# Nanobody designs against an HTH hxlR-type domain-containing protein

Our target is an HTH hxlR-type domain-containing protein: MTQKNNYDRPYGCSVEATLSVIGGRWKPVIIFNLLQNDVLRFGELKKKIKGITQRMLVNQLRELEKDNIVARKVYAEVPPRVEYSLTDYGRTLEPIMISMRDWGAEHMNVKCD

Our starting nanobody, numbered sequentially, is: EVQLVESGGGLVKPGGSLRLSCAASGFTLDDFPKFWFRQAPGKEREFVSAIVDEDRTLYADSVKGRFTISRDNAKNSLYLQMNSLRAEDTAVYYCVTLDEYSEPGYDYWGQGTLVTVSS

Co-folded model of the target and the binder:
């Protein structure tokens, strides 16, 4: 009984491990948009995700950075800018994201292209 | 309201040193990427140095080894230590921060402090 925070608890199965990284309403959608567009600024990403608030997107991106799925890159040009992209590790999720898209399109007759 | 105020500029001989300061008010400086830019007479603004997250720092090639960027979060301040100054370092130096999260996103610039390196 020496756990500090409980967020390091073992998973019941490998699917639970995957969900700990990409689970929730927003993270798969964020990852998919970055797969489709390679590199986006914060405002561009927010516009592509209907219904997400600024605060929610900030929090989601920070969690994805901590999990090494998303990279935040600062460019020191005039004016300076910040861009978001997937890391090499984050791109390994592509088959999963495509499967989710394909299943969703069939299930709901919805296309997000 | 957001303000960035630079100080510490002045006239110095080649090989000399100056320390620039930037005091921030109206926001917490530690939350955002922090930059020094400069603009020499008749030239475009150019990057000098940055603290981009946590304590990762960047320097323009022309100033590496001579300039050191630092911060003091308790004073909400950013600093630039400039050593081994050269004539080509003559410029107005600007403190800059980027609020990437605000819509439409804002870069904030101070009024600048003049550094003149001359015999």
């Amino acid at each position: 009984m020496t756990q500090k925070n409980n967020y390091d608890r073992p998973y019941g199965c490998s699917v639970e491990a995957t969900l700990s990284v990409i689970g929730g309403r927003w993270k798969p959608v964020i990852i998919f948009n970055l797969l489709q567009n390679d590199v986006l600024r914060f405002g561009e990403l927010k516009k592509k995700i209907k219904g997400i608030t600024q605060r929610m997107l900030v929090n989601q991106l920070r969690e994805l950075e901590k999990d090494n799925i998303v990279a935040r890159k600062v460019y020191a040009e005039v004016p300076p800018r910040v861009e978001y992209s997937l890391t090499d590790y984050g791109r390994t999720l592509e088959p999963i994201m495509i499967s989710m898209r394909d299943w969703g399109a069939e299930h709901m007759n919805v296309k997000c292209d | 309201e957001v303000q960035l105020v630079e100080s510490g500029g002045g006239l110095v001989k080649p090989g000399g040193s100056l320390r620039l300061s930037c005091a921030a008010s109206g926001f917490t400086l530690d939350d955002f990427p922090k930059f020094w830019f400069r603009q020499a007479p008749g030239k475009e603004r150019e990057f000098v140095s940055a603290i981009v997250d946590e304590d990762r720092t960047l320097y323009a090639d022309s100033v590496k080894g001579r300039f050191t960027i630092s911060r003091d979060n308790a004073k909400n301040s950013l600093y630039l230590q400039m050593n081994s100054l050269r004539a080509e370092d003559t410029a107005v130096y600007y403190c800059v921060t980027l609020d990437e999260y605000s819509e439409p996103g804002y870069d904030y610039w101070g009024q600048g402090t003049l550094v003149t390196v001359s015999s």

Every structure and binding outcome here is computed, not measured.

## CDR1, CDR2 and the charged contacts

We begin with D30S+P33V+D53S versus the start: far stronger predicted binding, so this design becomes our baseline. Binder position 30 has no lasting contact either way, and position 53 still just grazes target R72. P33 also grazes R72, while V33 adds light contact with target V74 and V82. Better nonpolar packing may help, but this design cannot apportion the credit.

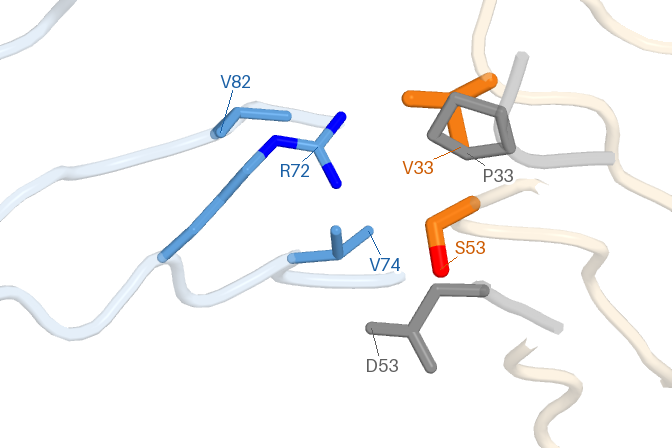
P33V+D53S beside target R72, V74 and V82, with old side chains gray, new ones orange and target residues blue. These views use one predicted model apiece and draw its polar contacts as dashes; the text follows the consensus of the predictions, so the two can differ.

The V52W+R56Y+E103W design is predicted to bind far less tightly than the baseline. Beforehand, binder V52 rests on target V74, while binder R56 and E103 form salt bridges with target E65 and K47. Afterward, the nanobody cannot be placed reliably. Added bulk or lost charge pairing could be responsible.

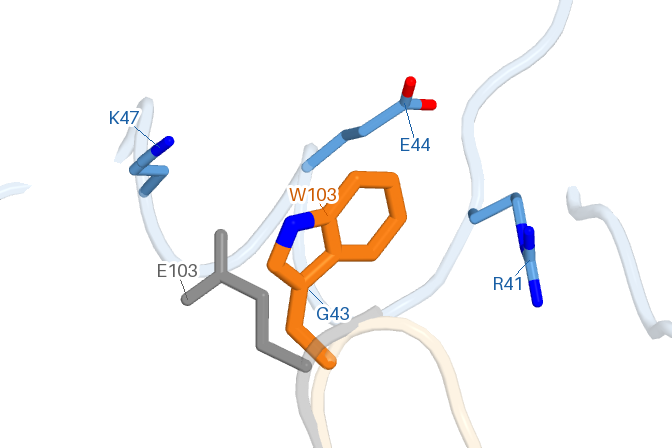
E103W beside target R41, G43, E44 and K47.

## CDR3 and the target helices

Relative to the baseline, Y101A weakens the predicted association. The binder's tyrosine lies against target F42, Q54 and V58. Alanine keeps F42 and Q54 but loses V58, apparently because a methyl group cannot span this patch.

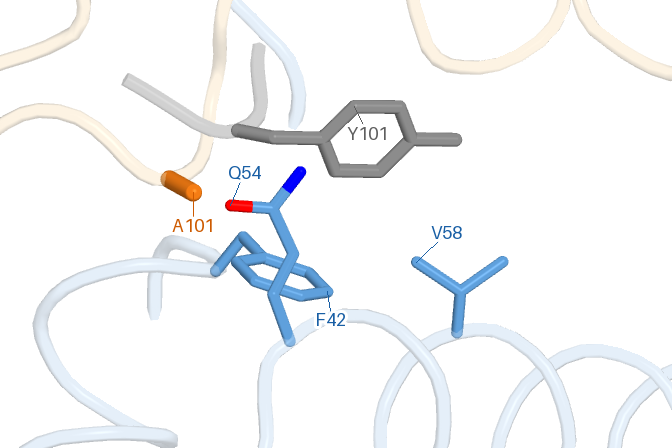
Y101A beside target F42, Q54 and V58.

Now F35M+Y101L+E103Q versus the baseline: far weaker in the prediction, with no dependable bound structure. These edits remove the ring against target V74, A76 and P80, the ring against target F42, and the charge paired with target K47. We cannot separate their effects.

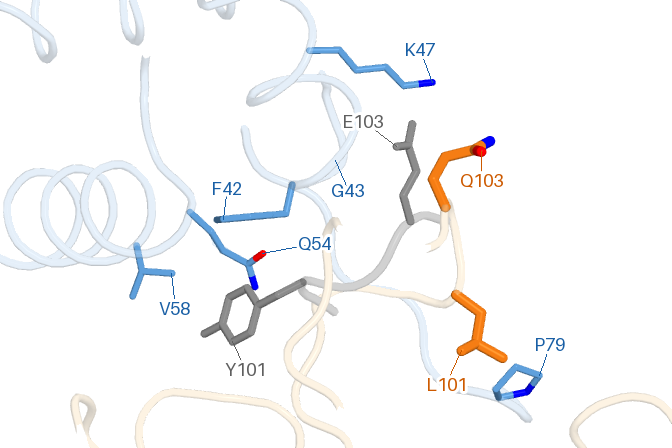
Y101L+E103Q near target F42, K47, Q54 and V58.

The Y106R design is predicted to bind more tightly than the baseline, and we carry it forward. Neither tyrosine nor arginine holds a steady contact with the target here, so the contacts do not explain the gain.

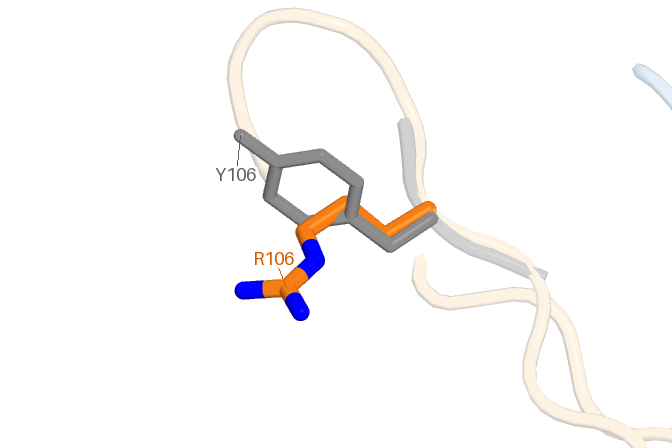
Y106R, with no target residue near enough to draw.

Relative to that baseline, Y101F strengthens the modelled association, and we keep it too. Both rings meet target F42, Q54 and V58. The only chemical difference is the hydroxyl, which may cost more to pull out of water than this largely nonpolar patch repays.

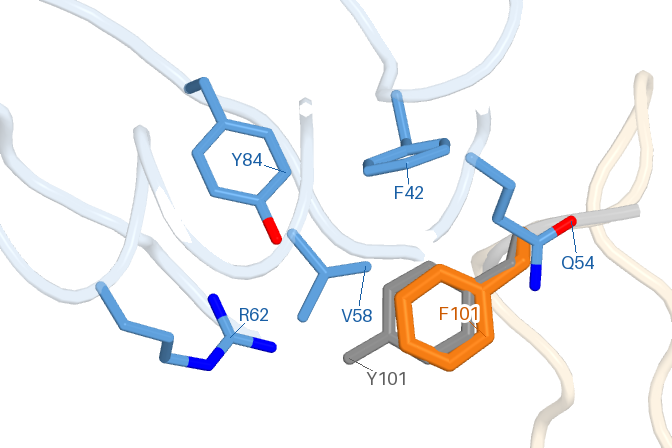
Y101F beside target F42, Q54, V58, R62 and Y84.

Next, L29M+F101Y+E103V versus the baseline: weaker predicted binding. Binder position 29 has no steady contact before or after. Position 101 regains the hydroxyl we just saw disfavored. Binder E103, which now pairs with target R41 while sitting near the like charge of target E44, becomes a valine that only skims target G43. Losing that salt bridge may add to the cost.

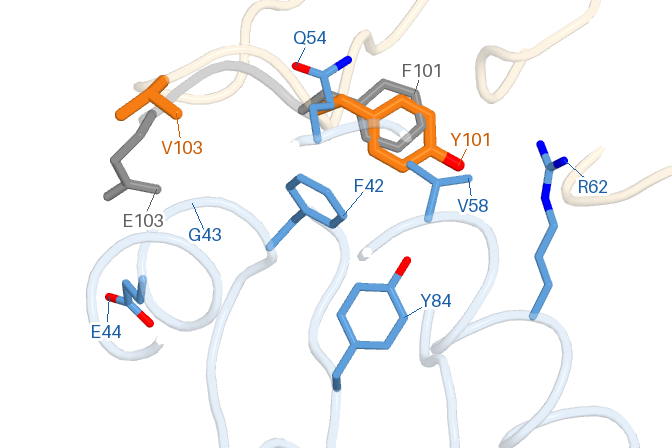
F101Y+E103V near target F42, G43, E44, Q54 and V58.

The F101S design is expected to bind far less tightly than the baseline. Serine hydrogen-bonds to target Q54 but gives up target V58. Salt bridges also appear from binder E54 and R56 to target R62 and E65, yet these polar gains seem unable to replace the ring.

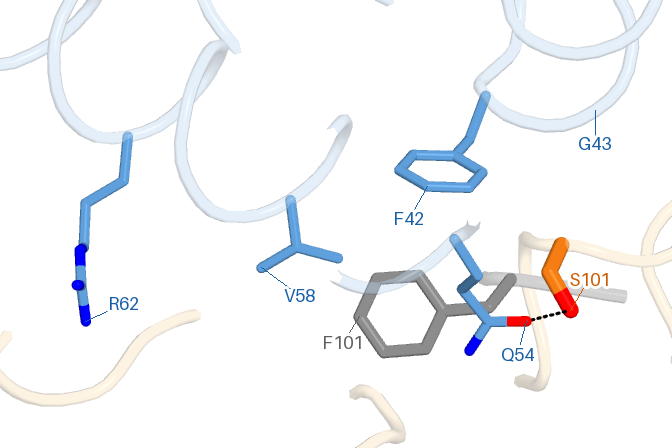
F101S beside target F42, Q54, V58 and R62.

Relative to the baseline, F101N greatly weakens the computed association. Asparagine also keeps target F42 and Q54 while missing V58, and binder E103 loses its bridge to target R41. Again, a short polar side chain looks poorly suited to this patch.

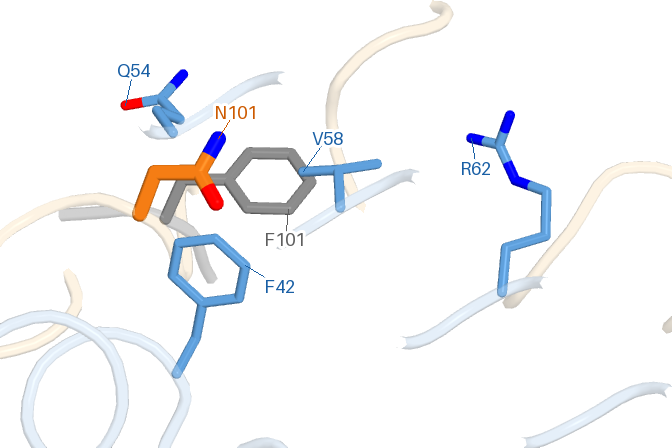
F101N beside target F42, Q54, V58 and R62.

## The target's strands, loop and neighboring surface

Take L98V versus the baseline: far weaker, as modelled. This CDR3 leucine leans on target P80 and R81, where the loop joins a strand. Valine retains only P80. Both side chains are hydrophobic, so reach is the likely difference.

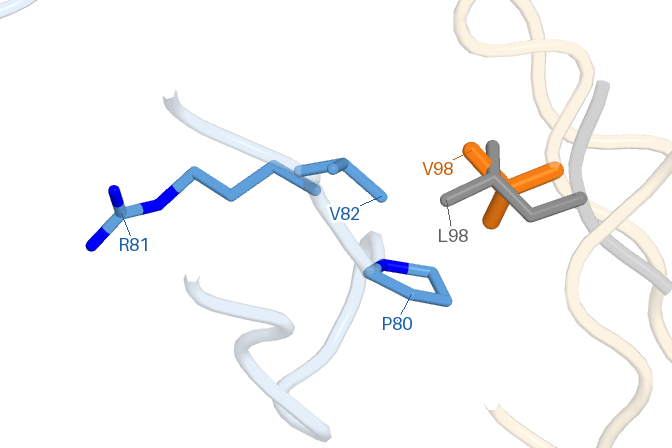
L98V beside target P80, R81 and V82.

The V33T design is predicted to bind less tightly than the baseline. In CDR1, light contacts with target R72, V74 and V82 give way to a hydrogen bond with R72. Threonine is about valine's size, which suggests that nonpolar character is worth more here than that bond.

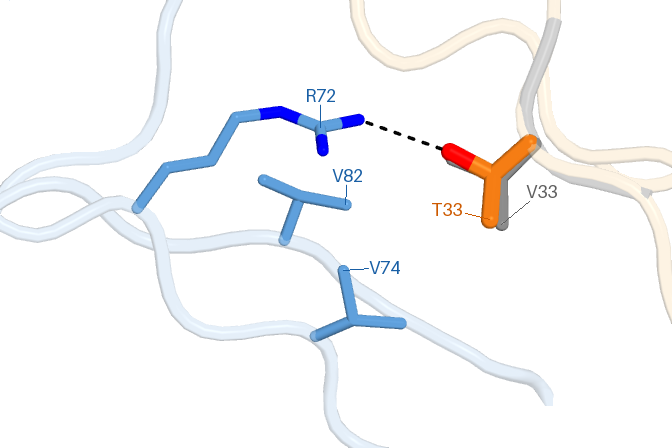
V33T beside target R72, V74 and V82.

Relative to the baseline, V33F sharply weakens the predicted association, leaving no trustworthy bound arrangement. Although valine only brushes target R72, V74 and V82, there is probably too little room for a ring.

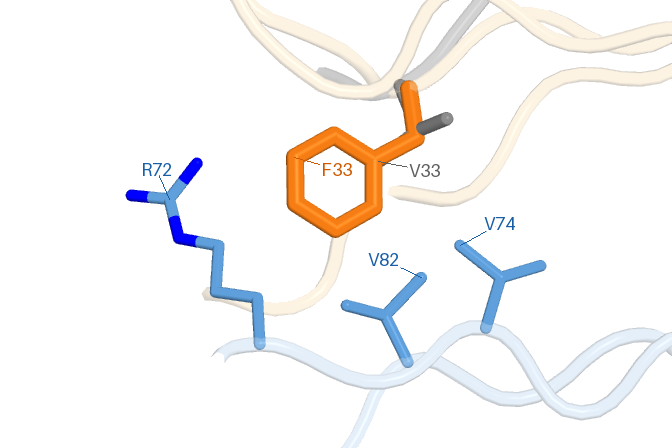
V33F beside target R72, V74 and V82.

Now F35I+E100V+F101Y versus the baseline: far weaker predicted binding, and the placement becomes uncertain. Binder E100 had formed a salt bridge with target R72 and a hydrogen bond with target Y84, and a valine side chain can make neither. But the binder also loses its F35 ring and regains the hydroxyl at 101, so no single edit takes the blame.

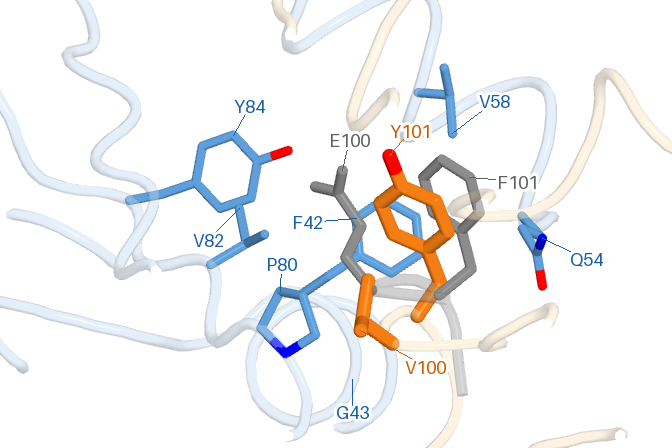
E100V+F101Y near target F42, Q54, V58, V82 and Y84.

The L98I+E103T+D107V design is computed to bind less tightly than the baseline. Isoleucine preserves contact with target P80 and R81, and binder V107 adds target P79 to its P80 contact. Binder V96 and P104 gain contacts too. However, threonine drops the salt bridge to target R41. That loss, or isoleucine's different branching, may outweigh the additions.

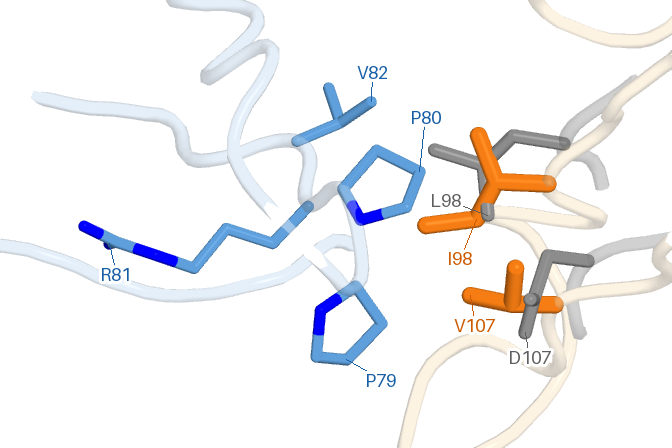
L98I+D107V beside target P79, P80, R81 and V82.

Relative to the baseline, V33P weakens the modelled association. The starting proline returns, still grazing target R72 and V82 but no longer V74. This isolates one edit from our first design and supports a contribution from valine, perhaps through that light contact or a less constrained backbone.

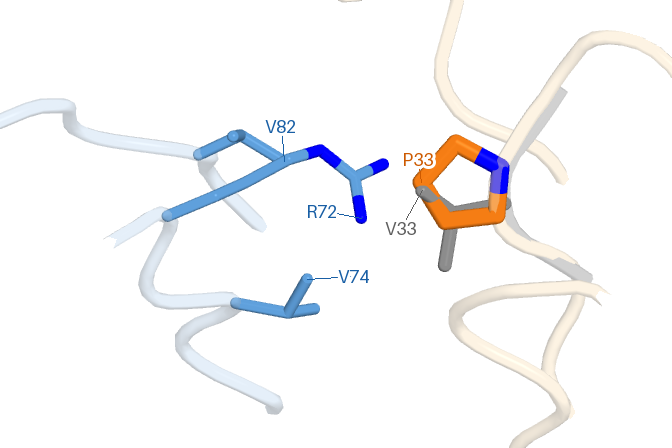
V33P beside target R72, V74 and V82.

Next, S53N+R56K+L98T versus the baseline: far weaker in the prediction. Binder position 53 shifts its faint contact from target R72 to E65, and position 56 loses its light touch on both. Threonine at 98 leaves target R81 and only skims P80 and V82. Elsewhere, binder R45 releases target V78, and binder E103 trades target R41 for K47. The lost packing at 98 echoes L98V, though it is not isolated here.

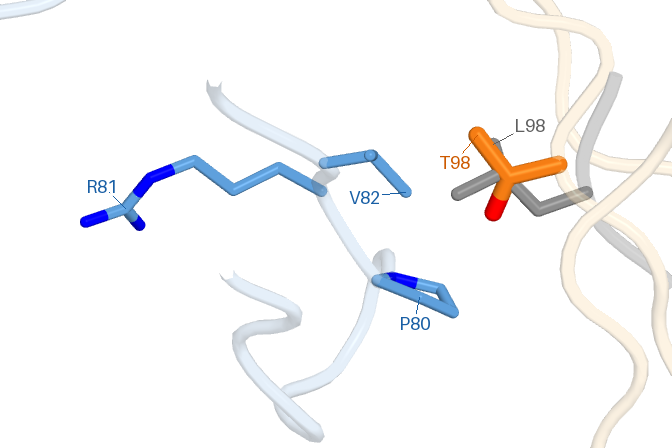
L98T beside target P80, R81 and V82.

## The patches around target F42 and V74

The F101I design is predicted to bind far less tightly than the baseline. Isoleucine still meets target F42, Q54 and V58, so its partners alone do not explain this. Meanwhile, binder E103 loses its bridge to target R41, and binder R56 gains one to target E65. A flat ring plausibly fits this patch better than a branched chain.

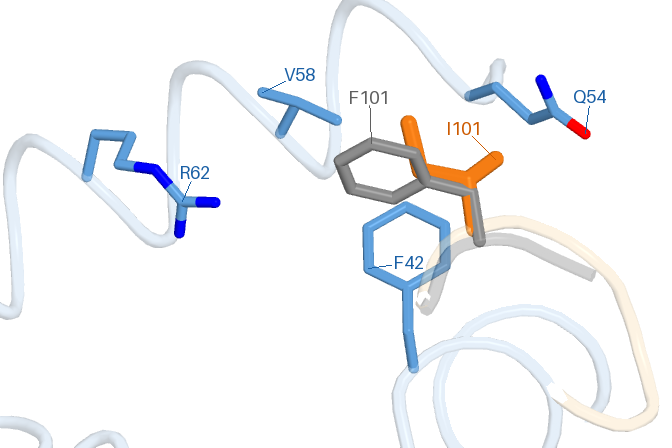
F101I beside target F42, Q54, V58 and R62.

Relative to the baseline, V52E weakens the computed association. This CDR2 position stays against target V74 but exchanges a backbone hydrogen bond with target R72 for a salt bridge. Binder E54 and R56 gain bridges as well. Perhaps the lost backbone bond, or a charge beside nonpolar V74, costs more than they return.

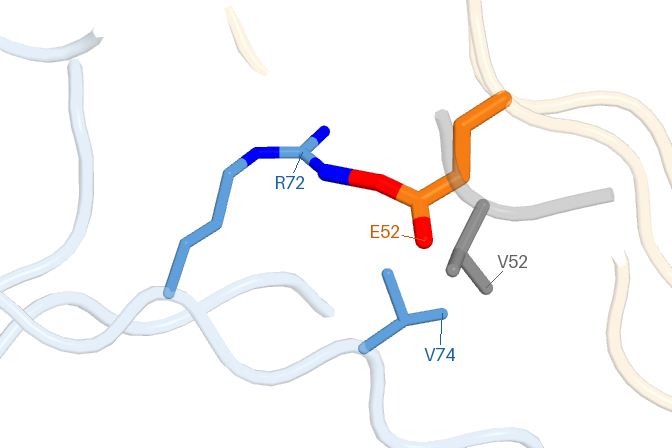
V52E beside target R72 and V74.

Now F35E versus the baseline: far weaker predicted binding, with no reliable structure for the complex. The binder's phenylalanine covers target V74, A76 and P80. Those nonpolar side chains offer a carboxylate no partner, which probably accounts for the loss.

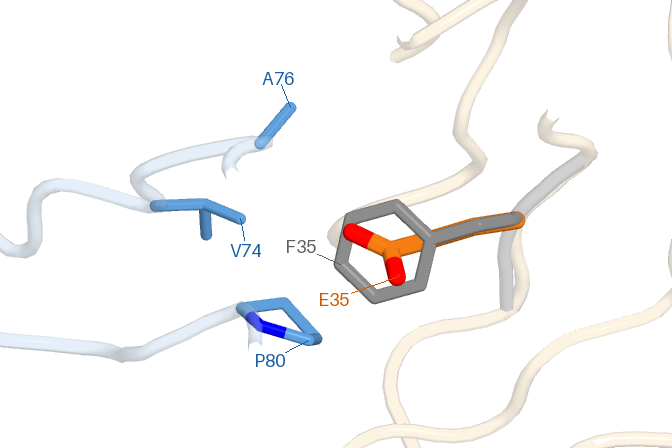
F35E, laid onto the earlier design's pose, beside target V74, A76 and P80.

## The interface as a whole

The best design carries D30S+P33V+D53S+Y101F+Y106R. It is predicted to bind far more strongly than the start, with a confidently modelled interface.

Its sequence is: EVQLVESGGGLVKPGGSLRLSCAASGFTLSDFVKFWFRQAPGKEREFVSAIVSEDRTLYADSVKGRFTISRDNAKNSLYLQMNSLRAEDTAVYYCVTLDEFSEPGRDYWGQGTLVTVSS

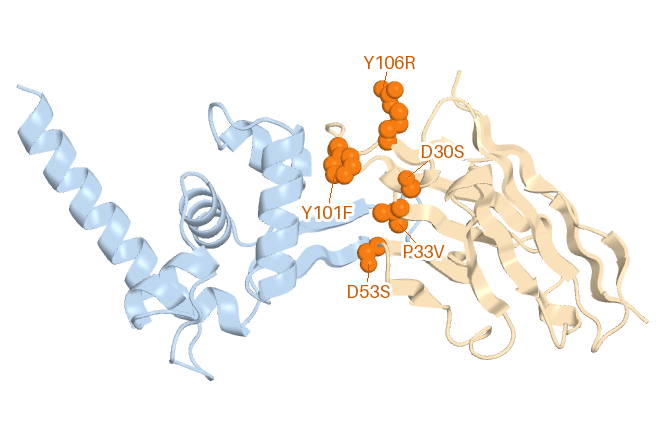
The final complex, with the target pale blue, the binder pale orange and side chains that differ from the start as orange spheres.

So what does this target want? The predictions favor closely fitted nonpolar side chains. At binder position 101, they prefer phenylalanine across target F42, Q54 and V58. Along the target's strands and loop, they favor leucine at binder position 98, phenylalanine at 35 and valine at both 33 and 52. Binder framework residues F37, R45, F47 and W109 cover target A76 through V78, though no design tests them.

Around that packing, the favored design keeps binder E100 paired with target R72 and Y84, and binder E103 with target R41, although neither is edited alone. Binder R106 is also preferred, for reasons the contacts leave open.

The predictions argue against small, polar or branched replacements at binder position 101, shortening at 98, a ring or hydroxyl at 33, and negative charge at 35 or 52. In these models, an extra hydrogen bond or salt bridge does not make up for losing a well-fitted nonpolar side chain.